User: The target is the protein with UniProt accession B9LUV3.

Target sequence: MVSLGLVVARFNDSVTEPMAEAAREAATDRDAVIVDEVSVPGAYDSPLAADRLARRDDVDAVAVVGAIVTGDTDHDHVIASATADKLTQVSLDRDTPVTFGVSGPGMSGAEARERIDKGADAAEAAIDLADELD

Starting antibody Fv, numbered sequentially along each chain: VH: QVQLVQSGAEVKKPGASVKVSCKGSGYTFTRYWMHWVRQAPGQRLEWIGQIYPGESNTVYNQKFKGRVTLTVDISASTAYMELSSLRSEDTAVYYCARGKFTYRTGDYMDVWGQGTLVTVSS VL: DVVMTQSPLSLPVTPGEPASISCRSSQSLLWAQGKTYLNWYLQKPGQSPQLLIYGISNTFSGVPDRFSGSGSGTDFTLKISRVEAEDVGVYYCMQHTHYPETFGQGTKVEIK

In silico complex, binder last:
């Protein structure tokens, strides 16, 4: 049974709350347990929360869900790239799977909502990695 | 106890604009979508768009894009729909409705305002 | 846009009889991960619409258990097991799987 940490960004919670719901549903469907959830202001704040969860002995993997939806596409790309880079670093530093389910960059609110299933995908990938690399 | 109270009926001439208000009470205004839906006499319901007040995210029916603007005043817990370049076929009852999207069940409009009749006549 | 087609458009009923309303979409309402967003609303005479059923088959709070929804893909049904006088009005299906959200034409249920 895989024990997950879940990080949920509050920015654009019209999307991220459903993404977190999708992640929790996926975990339940896989008989995984979410041992802790951490709420952060935005996706770019998630690497610190993911690091804290990944340090825990009772956490086998971390799934991060967030949305990047703005009218400024250059900012969207910078946030997404920086976040992904730092989450990968956390994963390597902690020898712990860290997955990133994000809606964006460059997506409208309507398009981001249509990709809410990325939350489920992040949880599924985290569980798959924990099982494979154990 | 959740209520949506809309502004009163409006009579407008073609080419004018109208701004309908919808004041929410009894719930956390920023955590729910506000939908706008209209019903012309004898016609089906027609979705205009939606806004998420906490983020000012908007989704418009492309049929109305360019003529409709959805806004909110969070401090007043009030949503607004402004429709410009009015035509006679815009004569309808305009409803606001609260919705919350969940991954399992989608967005459903669980509380509706009383409706605002907008009449466009020359 | 997804076209929602209801049948029948007019449904006179005797109190105590069952009633069934069909709603068909012009394209599948099946979304990723097996989700379908199809709702039913009732508009009683002179009133705003009210939610009856959401997500195909979930009965909204306070809605009597004589109302039920079913269906998948493009074909959906609202059933009333025993119609009561208070059930008169126009019933609409509505889809939210695809933007823009769209409603059916309505089915007028009335006591004969």
């Amino acid at each position: 049974m895989v024990s997950l940490g879940l990080v949920v960004a509050r920015f654009n919670d019209s999307v991220t709350e459903p993404m977190a719901e999708a992640a929790r549903e996926a975990a339940t469907d896989r008989d995984a347990v979410i041992v802790d959830e951490v709420s952060v202001p935005g996706a770019y704040d998630s690497p610190l929360a993911a690091d804290r969860l990944a340090r825990r002995d009772d956490v086998d993997a971390v799934a991060v869900v967030g949305a990047i939806v703005t009218g400024d596409t250059d900012h969207d790309h910078v946030i997404a790239s920086a976040t992904a880079d730092k989450l990968t670093q956390v994963s390597l530093d902690r020898d712990t799977p860290v997955t990133f389910g994000v809606s964006g960059p460059g997506m409208s609110g309507a398009e981001a909502r249509e990709r809410i299933d990325k939350g489920a995908d992040a949880a599924e990938a985290a569980i798959d990695l924990a099982d494979e690399l154990d | 106890q959740v209520q949506l109270v809309q502004s009163g009926a409006e009579v407008k001439k073609p080419g004018a604009s109208v701004k309908v208000s919808c004041k929410g009470s009894g719930y956390t205004f920023t955590r729910y979508w506000m939908h706008w839906v209209r019903q012309a006499p004898g016609q089906r319901l027609e979705w205009i768009g939606q806004i998420y007040p906490g983020e000012s995210n908007t989704v418009y029916n492309q049929k109305f894009k360019g003529r409709v603007t959805l806004t909110v005043d969070i401090s007043a817990s009030t949503a607004y729909m402004e429709l410009s370049s009015l035509r006679s076929e815009d004569t309808a009852v305009y409803y606001c409705a609260r919705g919350k999207f969940t991954y399992r069940t989608g967005d459903y409009m669980d509380v509706w305002g009383q409706g605002t009749l907008v009449t466009v006549s020359s | 846009d997804v076209v929602m087609t209801q049948s029948p458009l007019s449904l006179p009923v005797t109190p105590g009889e069952p009633a069934s309303i069909s709603c068909r979409s012009s394209q599948s309402l099946l979304w990723a991960q097996g989700k379908t967003y199809l709702n039913w609303y009732l508009q009683k005479p002179g009133q705003s619409p009210q939610l009856l059923i959401y997500g195909i088959s979930n009965t909204f709070s306070g809605v009597p258990d004589r109302f039920s929804g079913s269906g998948s893909g493009t074909d959906f049904t609202l059933k009333i097991s025993r119609v009561e006088a208070e059930d008169v009005g126009v019933y609409y299906c509505m889809q939210h799987t695809h933007y823009p959200e769209t409603f059916g034409q309505g089915t007028k249920v009335e006591i004969k």

Reply: None of these binders has been made or assayed; their structures and binding effects are all computed.

User: What does Y to R at position 52 of VH do?

Reply: VH Y52, in CDR-H2, rests against target D13 and S14 and hydrogen-bonds to D13. The variant is predicted to bind much more weakly than the starting design, which remains the parent. The arginine complex cannot be modelled reliably, so losing the ring's fit and hydrogen bond is only a possible explanation.

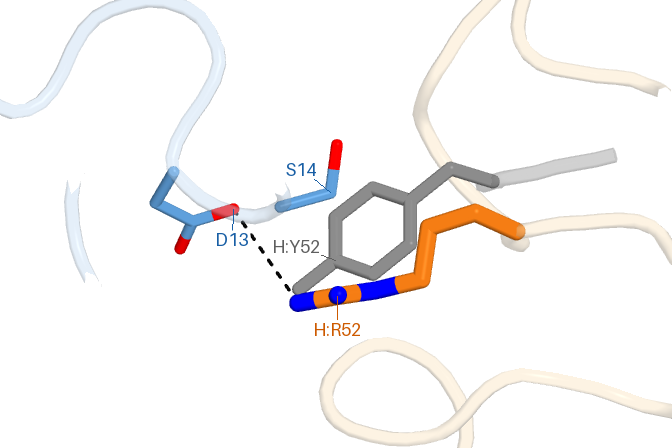
Y to R at VH position 52, with the old side chain gray, the new one orange, and target D13 and S14 blue. Dashes in these pictures mark polar contacts in a single prediction; the discussion ignores those that don't recur across predictions.

User: What about A to Y at position 32 of VL?

Reply: VL A32, in CDR-L1, only grazes target D117. Predicted affinity is about the same, so the substitution is left out. The tyrosine lies against target D117 and hydrogen-bonds to D121. Among other shifts, VH Y52 and VL Y99 lose their hydrogen bonds to the target, which may cancel the gains.

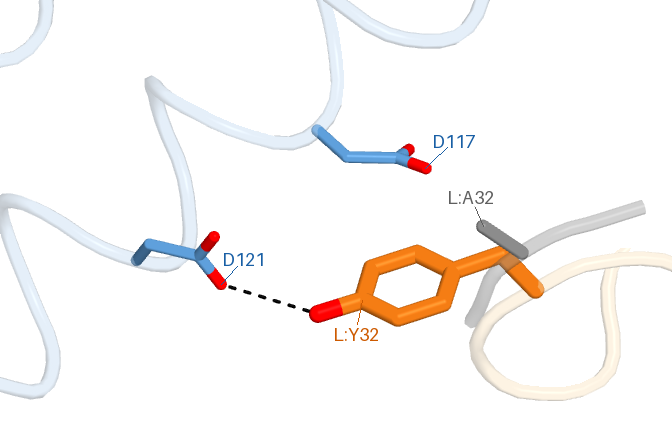
A to Y at VL position 32, with target D117 and D121.

User: And A to S at the same position?

Reply: Replacing that lightly touching alanine with serine is predicted to boost binding, and this variant becomes the parent. VL S32 hydrogen-bonds to target D117. Its small hydroxyl-bearing side chain probably reaches the carboxylate without the rearrangements that accompany tyrosine.

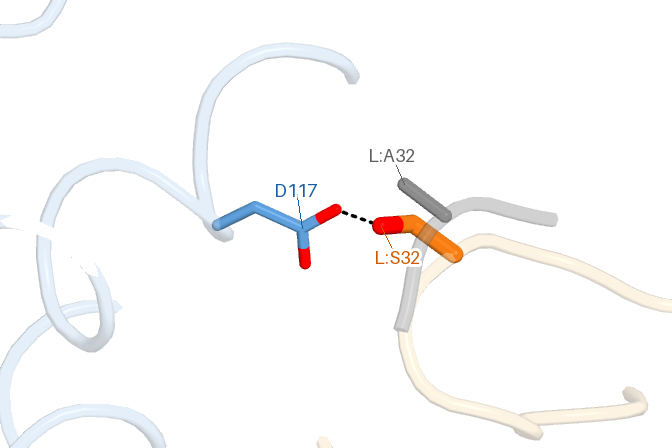
A to S at VL position 32, with target D117.

User: How does T to K at position 102 of VH fare?

Reply: VH T102, in CDR-H3, makes marginal contact with target E21. Predicted binding is essentially unchanged, and the parent keeps threonine. The lysine forms a salt bridge with target E21, but VH R31 loses its own with target E17, so the variant may simply trade one ion pair for another.

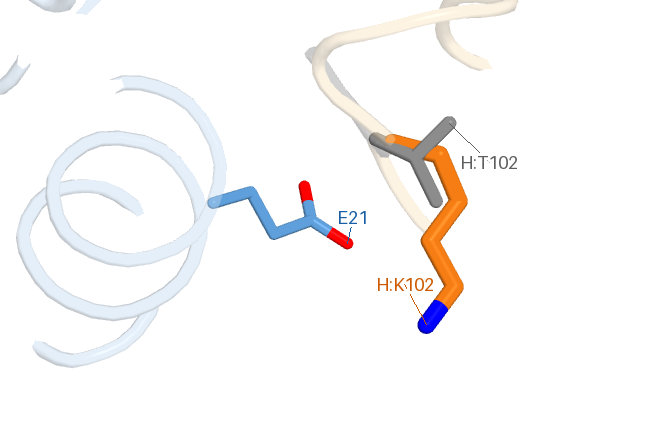
T to K at VH position 102, with target E21.

User: What happens with E to H at position 101 of VL?

Reply: VL E101, in CDR-L3, just brushes target R113. The substitution is predicted to be harmless but no help, and is not kept. Histidine likewise hardly reaches the arginine, which may be why little changes despite some reshuffling of other contacts.

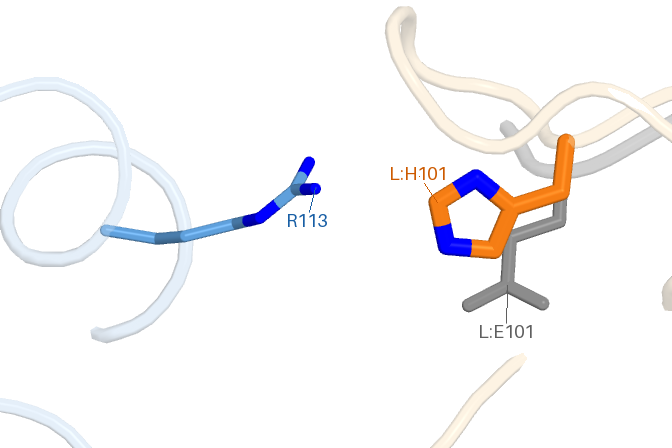
E to H at VL position 101, with target R113.

User: And E to G there?

Reply: This removes the side chain that brushes target R113. Predicted affinity stays level, and the parent is unchanged. Glycine makes no lasting contact with the target, suggesting that the glutamate contributes little on balance.

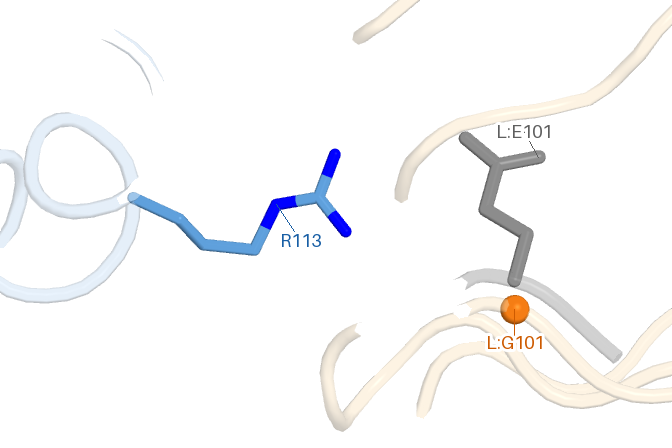
E to G at VL position 101, with target R113.

User: What about E to Y at that position?

Reply: With tyrosine replacing the glutamate at the edge of target R113, the variant is a better predicted binder and becomes the parent, retaining VL S32. VL Y101 hydrogen-bonds to that arginine, while VL H96 switches from a side-chain to a backbone hydrogen bond with it. Histidine and glycine also remove the negative charge and produce that switch, so tyrosine's reach and direct bond are the likelier source of the gain.

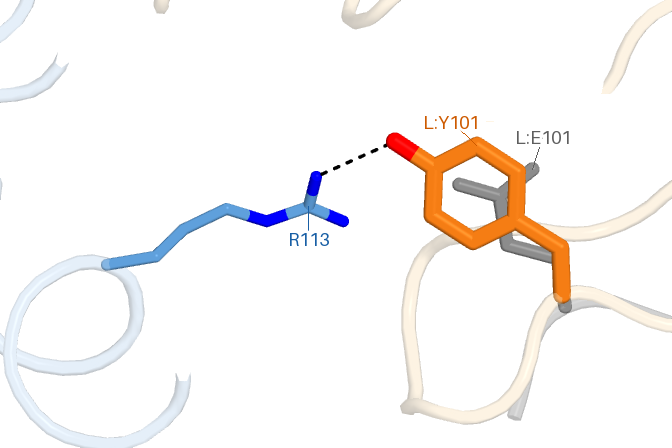
E to Y at VL position 101, with target R113.

User: What does Y to I at position 99 of VL do?

Reply: VL Y99, in CDR-L3, sits against target A110 and R113 and hydrogen-bonds to the latter. Predicted affinity decreases sharply, so tyrosine stays. Isoleucine loses those contacts and only skims target E114, while VH Y52 loses its hold on target D13. A shorter, branched hydrocarbon probably cannot replace the flat ring and hydroxyl beside the arginine.

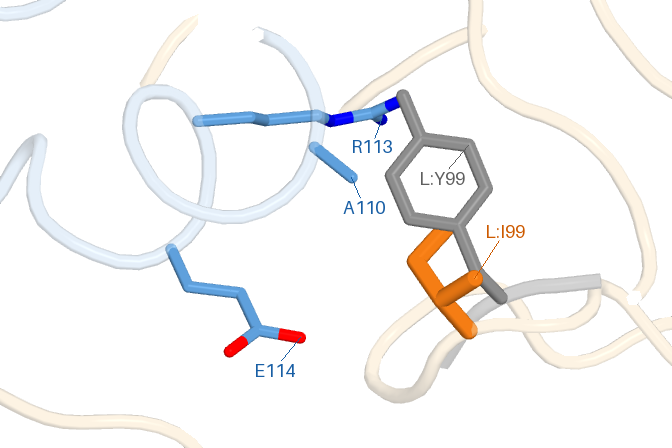
Y to I at VL position 99, with target A110, R113 and E114.

User: How about Q to H at position 33 of VL?

Reply: VL Q33, in CDR-L1, scarcely reaches target E124. The variant is predicted to bind about as tightly as the parent and is set aside. Histidine settles against target A120 but, being mostly neutral, probably offers the nearby acidic residues little.

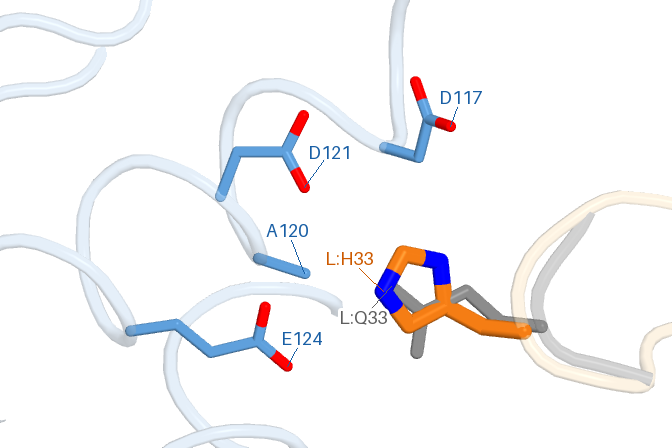
Q to H at VL position 33, with target D117, A120, D121 and E124.

User: And Q to V?

Reply: Exchanging the same glutamine, with its faint contact to target E124, for valine leaves predicted binding much as it is, so the parent stands. Valine leans on target D117, while VL S32 loses its contacts with that residue, including the hydrogen bond. One contact appears to displace another.

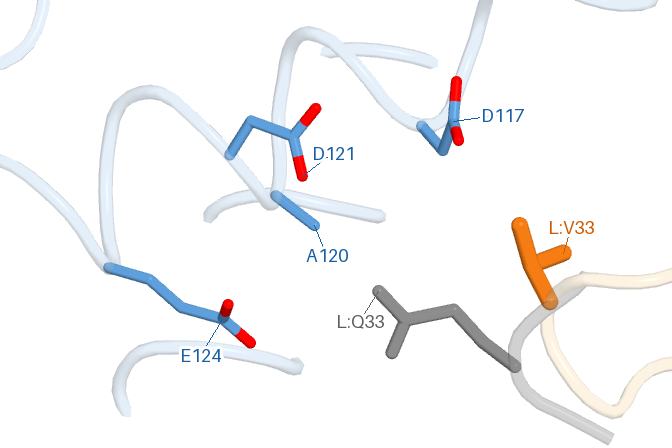
Q to V at VL position 33, with target D117, A120, D121 and E124.

User: What about Q to R there?

Reply: When arginine replaces the glutamine that skims target E124, predicted affinity increases. This variant becomes the parent, carrying VL S32 and Y101 forward. VL R33 lies against target A120 and forms salt bridges with D121 and E124. Since histidine also touches the alanine without benefit, the gain probably comes from a long, positive side chain reaching both carboxylates.

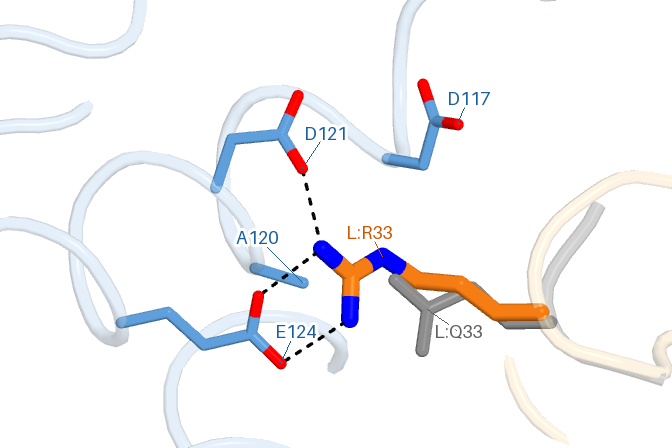
Q to R at VL position 33, with target D117, A120, D121 and E124.

User: What is the effect of H to K at position 96 of VL?

Reply: In the parent, VL H96 of CDR-L3 hydrogen-bonds through its backbone to target R113. Lysine is predicted to diminish binding and is not kept. The backbone bond survives and VL T97 adds another, but VL Y99 loses its hydrogen bond to the same arginine. Histidine may help position its neighbors around that residue.

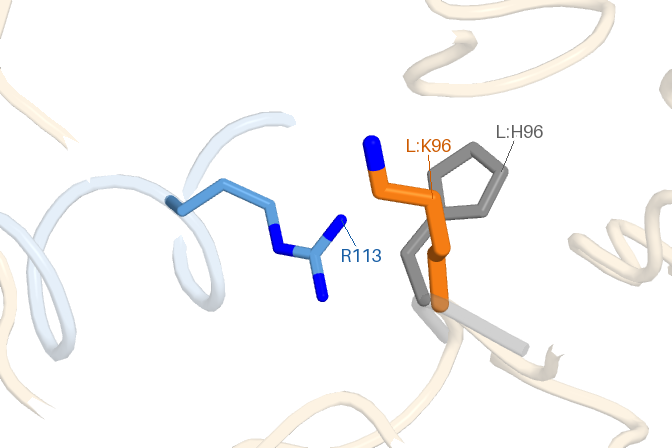
H to K at VL position 96, with target R113.

User: And H to W at that position?

Reply: Tryptophan, replacing the same histidine beside target R113, gives a poorer predicted binder, so histidine remains. Again the backbone bond persists, VL T97 gains one, and VL Y99 loses its hydrogen bond. Because a neutral ring and a charged chain share this pattern, disturbed local geometry is a more plausible cause than charge repulsion alone.

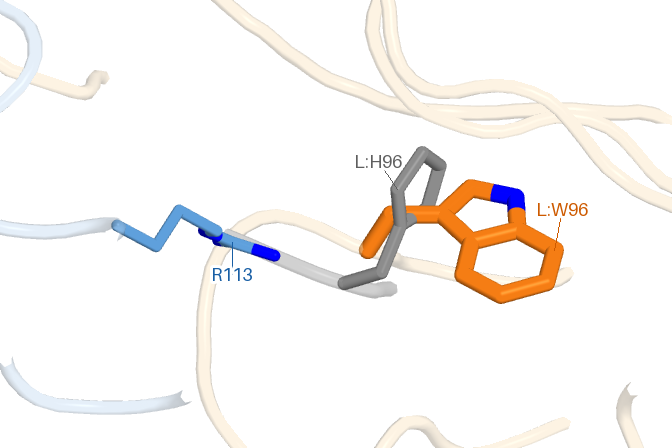
H to W at VL position 96, with target R113.

User: How does K to N at position 35 of VL fare?

Reply: VL K35, in CDR-L1, forms a salt bridge with target E25. The substitution is predicted to be harmful, and the parent keeps lysine. Asparagine makes only glancing contact with that glutamate, and the VH Y103 contact with target P18 and the VL H96 bond to target R113 also disappear. Lysine's length and charge both seem useful here.

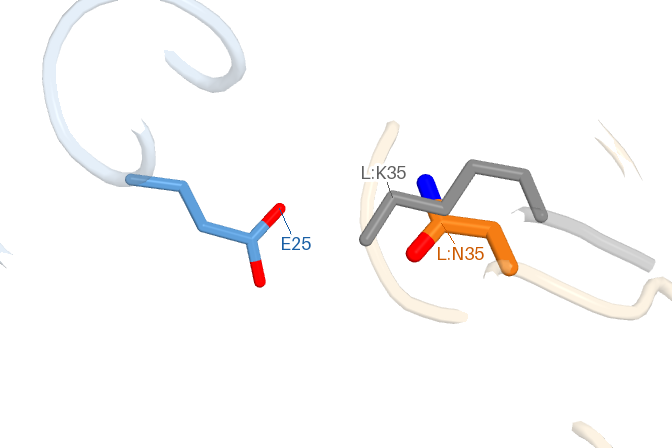
K to N at VL position 35, with target E25.

User: Which design is best overall?

Reply: It is the variant with three VL substitutions: A to S at position 32, Q to R at position 33 and E to Y at position 101. It is predicted to bind much more tightly than the starting design, and its interface is modelled with confidence.

Final sequence: VH: QVQLVQSGAEVKKPGASVKVSCKGSGYTFTRYWMHWVRQAPGQRLEWIGQIYPGESNTVYNQKFKGRVTLTVDISASTAYMELSSLRSEDTAVYYCARGKFTYRTGDYMDVWGQGTLVTVSS VL: DVVMTQSPLSLPVTPGEPASISCRSSQSLLWSRGKTYLNWYLQKPGQSPQLLIYGISNTFSGVPDRFSGSGSGTDFTLKISRVEAEDVGVYYCMQHTHYPYTFGQGTKVEIK

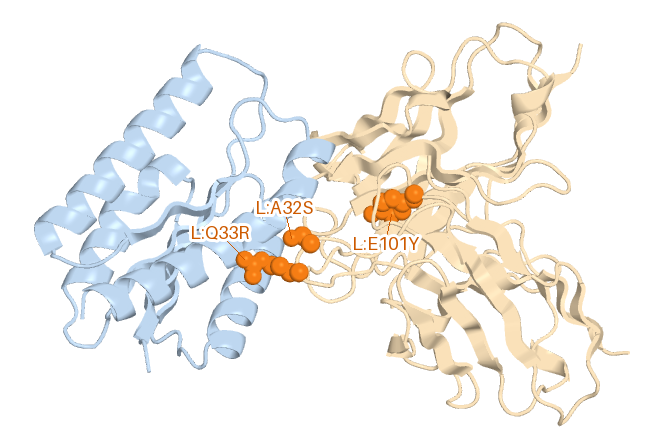
The whole final complex, with the target pale blue, the binder pale orange, and the side chains that differ from the start as orange spheres.

User: What does this target want from a binder?

Reply: The predictions favor tyrosines at VL 99 and 101, both hydrogen-bonding to target R113, with histidine retained at VL 96. They also favor tyrosine at VH 52, against target D13 and S14. Along the target's acidic helices, they prefer a small hydrogen-bond donor at VL 32 for D117, arginine at VL 33 for D121 and E124, and lysine at VL 35 for E25. The salt bridges of VH R31 and the aromatic packing of VH W33, VH F101, VH Y103 and VL W31 also support the modelled interface, though no variant tests them.

The predictions argue most strongly against giving up the tyrosine at VH 52 or VL 99, and also against lysine or tryptophan at VL 96 and a short, neutral residue at VL 35. Positive charge is not automatically favored, even on this acidic surface, as arginine at VH 52 and lysine at VH 102 show. The predicted gains come where a residue that hardly reaches the target acquires a hydrogen bond or salt bridge while leaving most existing contacts intact.